# Side-chain changes in a nanobody against ATP synthase subunit delta

The surface this nanobody covers on ATP synthase subunit delta from Winkia consists mainly of short helical stretches and adjoining loops, where leucine and valine lie among polar and charged side chains. All structures here are models, and whether a swap strengthens, weakens or maintains binding is decided by computation, not measurement.

Target sequence: MRASSAATREAGRKVLKDGVPSAWQQMQDVASDLFSVADLVKQNPGLARALTDPARSAEDKVALAKDVFSEKTHPLAQAILNELVSGRFSSENDLSHALEDIASDGQFYWAASEGKLEQVAQELFNVTQLLQKERELRNALSDSSESRASRRAQLVQTLFAHAVSPQALTLLQRASAYPREGSLLATLRRYAQRASQLRDRKLVTVEAPQELEPAQLERLHNILRNRYGRDVDLNVSIVPSLIGGLRIHTSSHITDGTVRNALARTRERLAG

Starting nanobody: EVQLVESGGGLVQAGGSLRLSCVASGIGASLNPAAWYRQPPGNERDWVATILPNETYYADSVKGRFTVSRDNAKNTLYLQMNSLEPEDTATYYCWDIKRNIWGQGTLVTVSS

Residues are numbered sequentially along each chain, not by an antibody convention. Each step alters the baseline, meaning the best design so far, and is compared with it.

## 1. E55D

With E55D in CDR2, the modelled interface is essentially unchanged. Aspartate is one methylene shorter than glutamate but keeps the salt bridge to target R56, so either reach appears sufficient. The starting design remains the baseline.

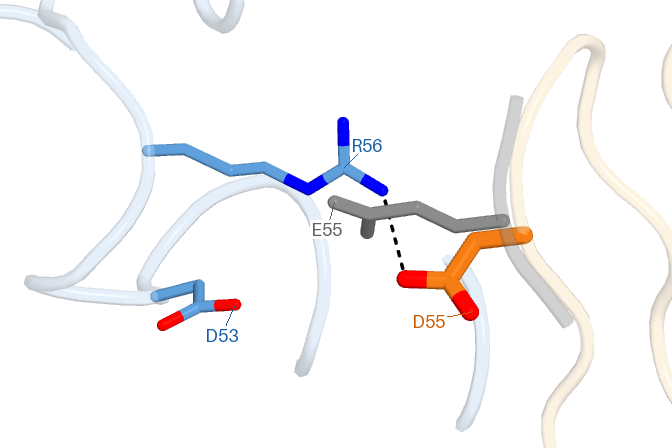
E55D near target D53 and R56, with the old side chain gray, the new one orange and target residues blue. In every panel, a dashed line is a polar contact in that particular model; the text goes by what most predictions agree on, which may be fewer bonds.

## 2. P33F

P33F, in CDR1, improves the modelled interface greatly. Proline meets only target V68, whereas phenylalanine spreads across L64, D67 and V68. Binder I97 also comes to rest against target L40. The larger ring probably buries nonpolar surface that proline cannot reach. This variant becomes the baseline.

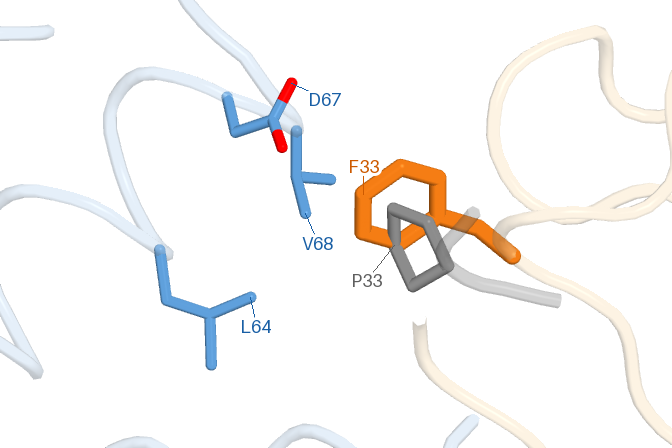
P33F with target L64, D67 and V68.

## 3. A35G/E55D

When A35G in CDR1 is combined with E55D in CDR2, the modelled interface improves. Binder A35 only grazes target N44, and glycine makes no lasting contact, while D55 preserves the salt bridge to target R56. These contacts do not account for the gain. The neutral result of step 1 points toward A35G, but that swap is never tested alone. Both are carried forward.

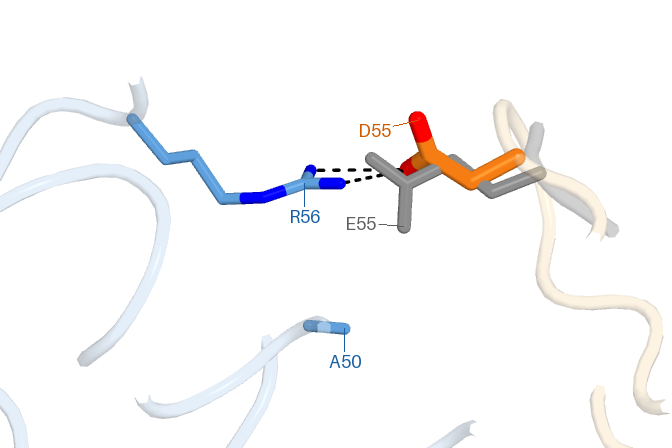
E55D with target A50 and R56.

## 4. F33W

Under F33W the modelled interface deteriorates sharply. Tryptophan still lies against target D67 and V68 but loses L64. Its fused rings may be too bulky to settle where phenylalanine does, so more aromatic surface need not mean a better fit. The baseline keeps F33.

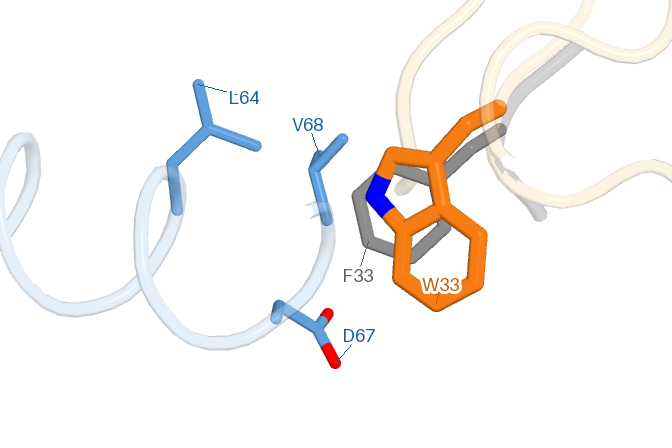
F33W beside target L64, D67 and V68.

## 5. F33S/L52F

Pairing F33S in CDR1 with L52F in CDR2 makes the modelled interface deteriorate. Serine gives up the ring's contacts and merely brushes target D67. At binder position 52, phenylalanine keeps leucine's contact with target L64 and adds G46, L47 and A50. The new packing may fail to repay the loss at position 33, although the two effects cannot be separated. Neither swap is kept.

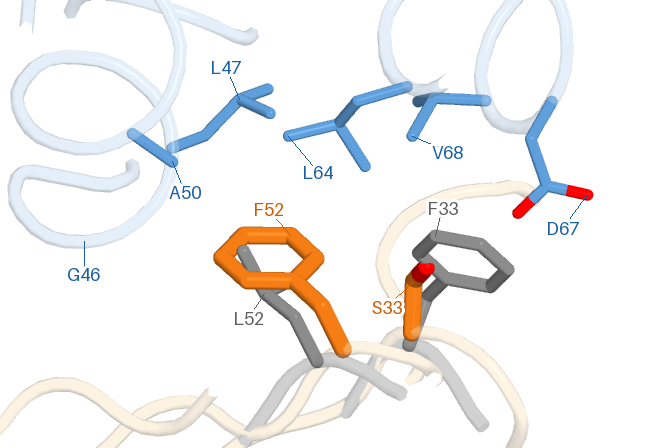
F33S/L52F with target G46, L47, A50, L64, D67 and V68.

## 6. N100D

N100D, in CDR3, leaves the modelled interface much as it was. Asparagine only skims target Q43, and aspartate has no stable partner. The position seems too peripheral for the added charge to matter, and the baseline stands.

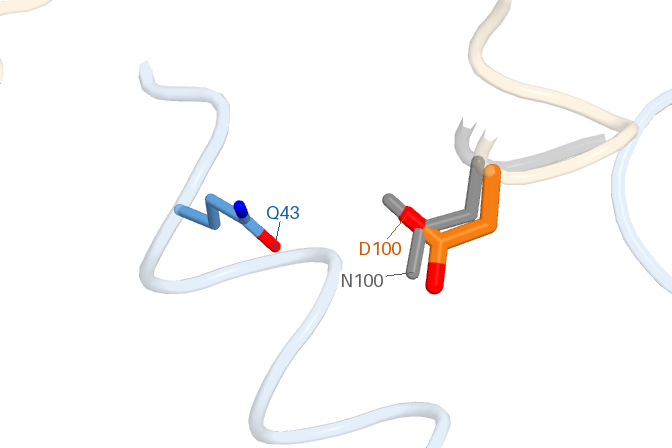
N100D near target Q43.

## 7. I97A

The CDR3 swap I97A causes the modelled interface to deteriorate severely. Isoleucine lies against target L40 and N44, while alanine offers only a backbone hydrogen bond to K72. Binder L52 and W95 also lose their respective contacts with target L64 and Q43. Trimming the side chain to a methyl group probably leaves a gap and loosens the surrounding fit. I97 is retained.

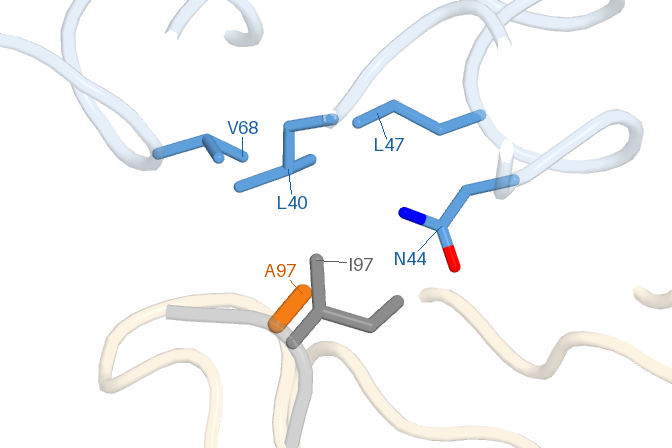
I97A among target L40, N44, L47 and V68.

## 8. I97N

With I97N, the modelled interface again deteriorates greatly. Asparagine makes only glancing contact with target L40, N44, L47 and V68, and binder K98 loses its hydrogen bond to the backbone of target D67. An amide is costly to strip of water in such largely nonpolar surroundings, which suggests that the site needs hydrophobic character as well as volume. The baseline is unchanged.

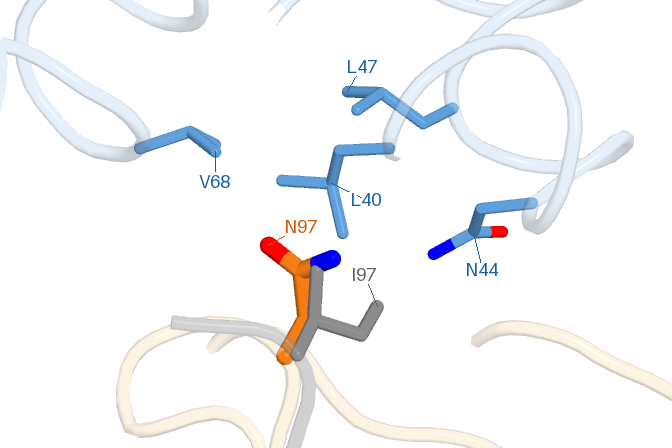
I97N among target L40, N44, L47 and V68.

## 9. Y57H/N100A

The modelled interface holds about level after Y57H in CDR2 and N100A in CDR3. Histidine keeps tyrosine's packing against target G46 and A50, but loses the contact with R49 and a hydrogen bond to R56. Alanine drops the faint contact with target Q43. Elsewhere, the hydrogen bond to target N44 passes from binder T50 to Y37, so gains and losses may offset each other. The pair is not adopted.

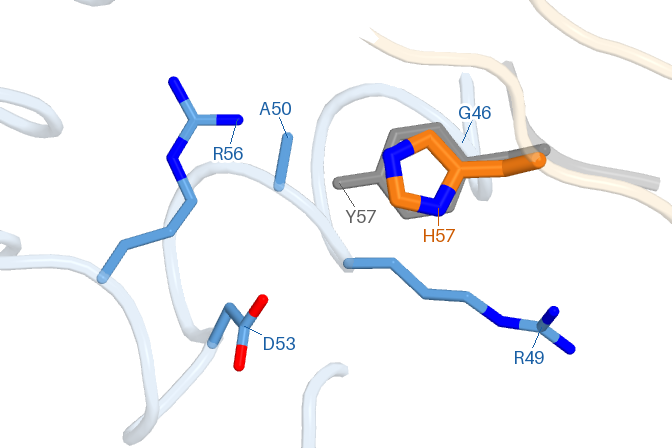
Y57H with target G46, R49, A50, D53 and R56.

## 10. Y58W

Y58W in CDR2 makes no appreciable difference to the modelled interface. Both residues hydrogen-bond to target R49 through their own backbone, which probably explains why the choice of ring matters little. The baseline keeps Y58.

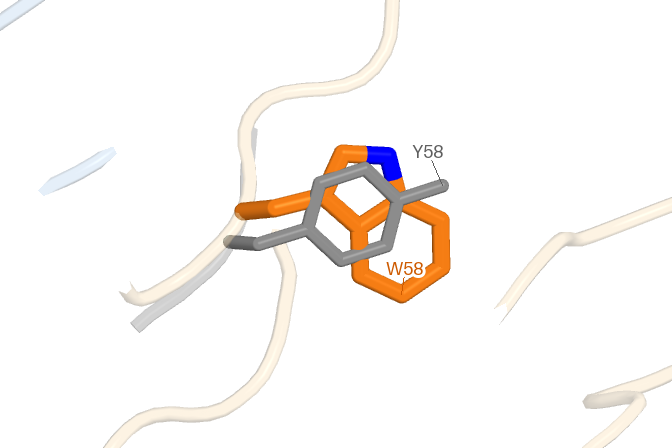
Y58W, with no target residue close enough to be drawn.

## 11. K98R

After K98R in CDR3, the modelled interface stays roughly the same. Arginine keeps lysine's contact with target V68 and its hydrogen bond to the D67 backbone. It gains a salt bridge to E71 and loses a backbone hydrogen bond to K72. Water competes with exposed charge pairs, which may be why the new bridge brings no clear benefit. K98 stays.

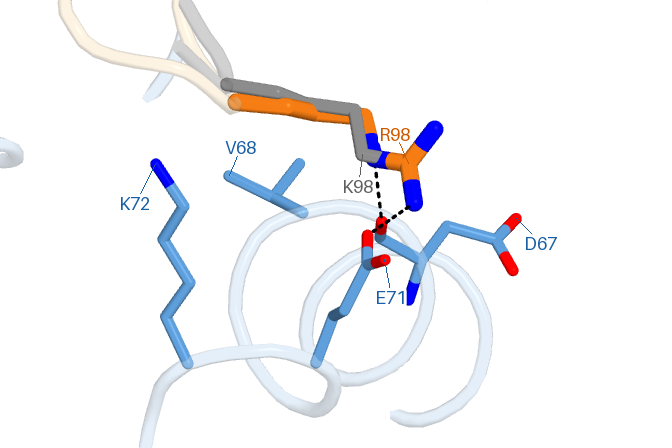
K98R with target D67, V68, E71 and K72.

## 12. I97F

The swap I97F improves the modelled interface. Phenylalanine keeps the contact with target N44 and trades L40 for L47 and V68, while binder W95 loses its contacts with target L40 and N44. In line with steps 7 and 8, a large nonpolar side chain seems to suit this site, and the ring may help by spanning the helical stretches that carry L47 and V68. F97 joins the baseline.

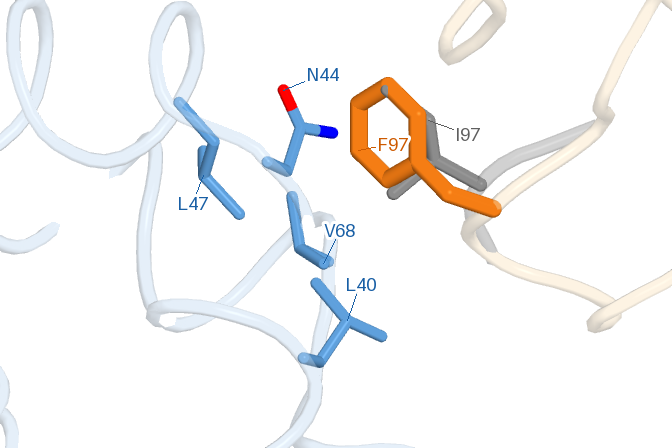
I97F among target L40, N44, L47 and V68.

## 13. F33A

Following F33A, the modelled interface deteriorates. Alanine loses target L64 and D67 and scarcely reaches V68. Binder F97 also loses its contacts with target L47 and V68, hinting that the two phenylalanines support each other. A salt bridge from binder K98 to target D67 appears but seems not to compensate. The baseline retains F33.

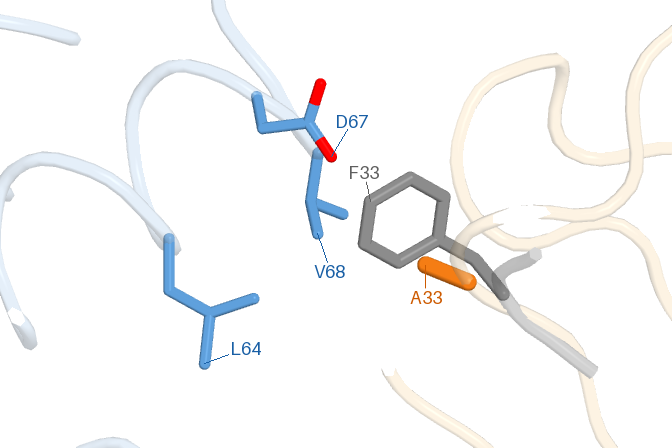
F33A beside target L64, D67 and V68.

## 14. Y58W

Repeated on the baseline containing F97, Y58W leaves the modelled interface about equal. The backbone hydrogen bond to target R49 persists, again suggesting that the side chain contributes little. The swap is not carried forward.

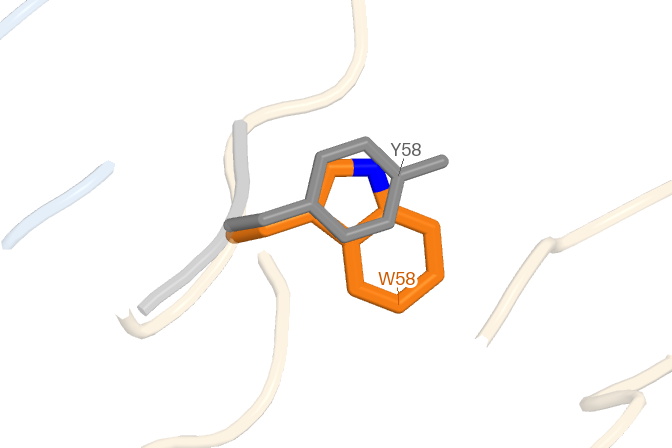
Y58W, with no target residue near enough to show.

## 15. T50Y/K98W

With T50Y in CDR2 and K98W in CDR3, the modelled interface deteriorates drastically. In the baseline, binder T50 hydrogen-bonds to target N44 and sits against G46, while binder K98 hydrogen-bonds to the backbone of target D67. The variant cannot be placed reliably on the target, so its contacts are unknown. Crowding by the bulky rings is plausible, but neither swap can be singled out. The baseline stands.

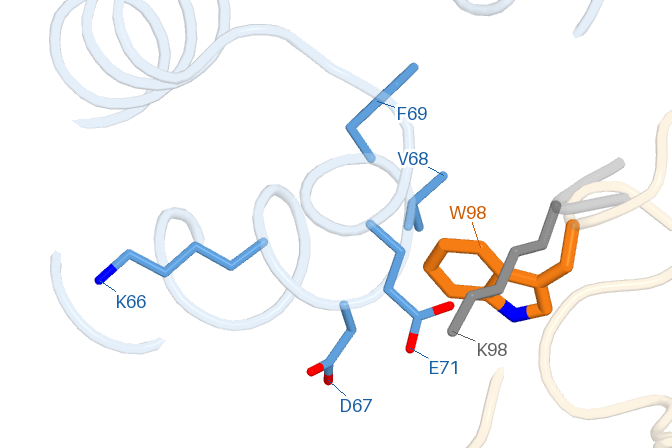
K98W near target K66, D67, V68, F69 and E71, with the variant overlaid on the earlier design's pose.

## The resulting design

The best design is that of step 12, carrying P33F/A35G/E55D/I97F. Its modelled interface is greatly improved over the start and is predicted with confidence.

Final nanobody: EVQLVESGGGLVQAGGSLRLSCVASGIGASLNFAGWYRQPPGNERDWVATILPNDTYYADSVKGRFTVSRDNAKNTLYLQMNSLEPEDTATYYCWDFKRNIWGQGTLVTVSS

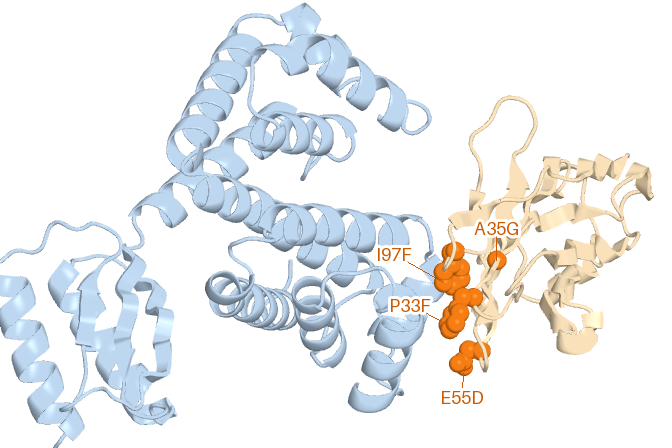
The final complex, with the target pale blue, the binder pale orange and side chains that differ from the start as orange spheres.

## What the target wants from a binder

The predictions favor well-fitted nonpolar side chains over target L47, L64 and V68. Phenylalanine is the best residue tried at binder positions 33 and 97. At 33, proline and alanine seem too small and tryptophan too large. At 97, isoleucine is serviceable, but alanine and asparagine should be avoided.

Around this core, the models keep binder W47 and Y57 against target G46 and R49, L52 against target L64, and Y37 and W95 at target Q43. Polar links come from binder T50 to target N44, from either acidic residue at 55 to target R56, and from lysine or arginine at 98 to the backbone of target D67. Placing large aromatics at 50 and 98 together is strongly disfavored. Glycine at 35 is favored alongside D55, for unclear reasons, while positions 58 and 100 tolerate the swaps tried. The clearest predicted gains in binding come from fitting the nonpolar patch closely.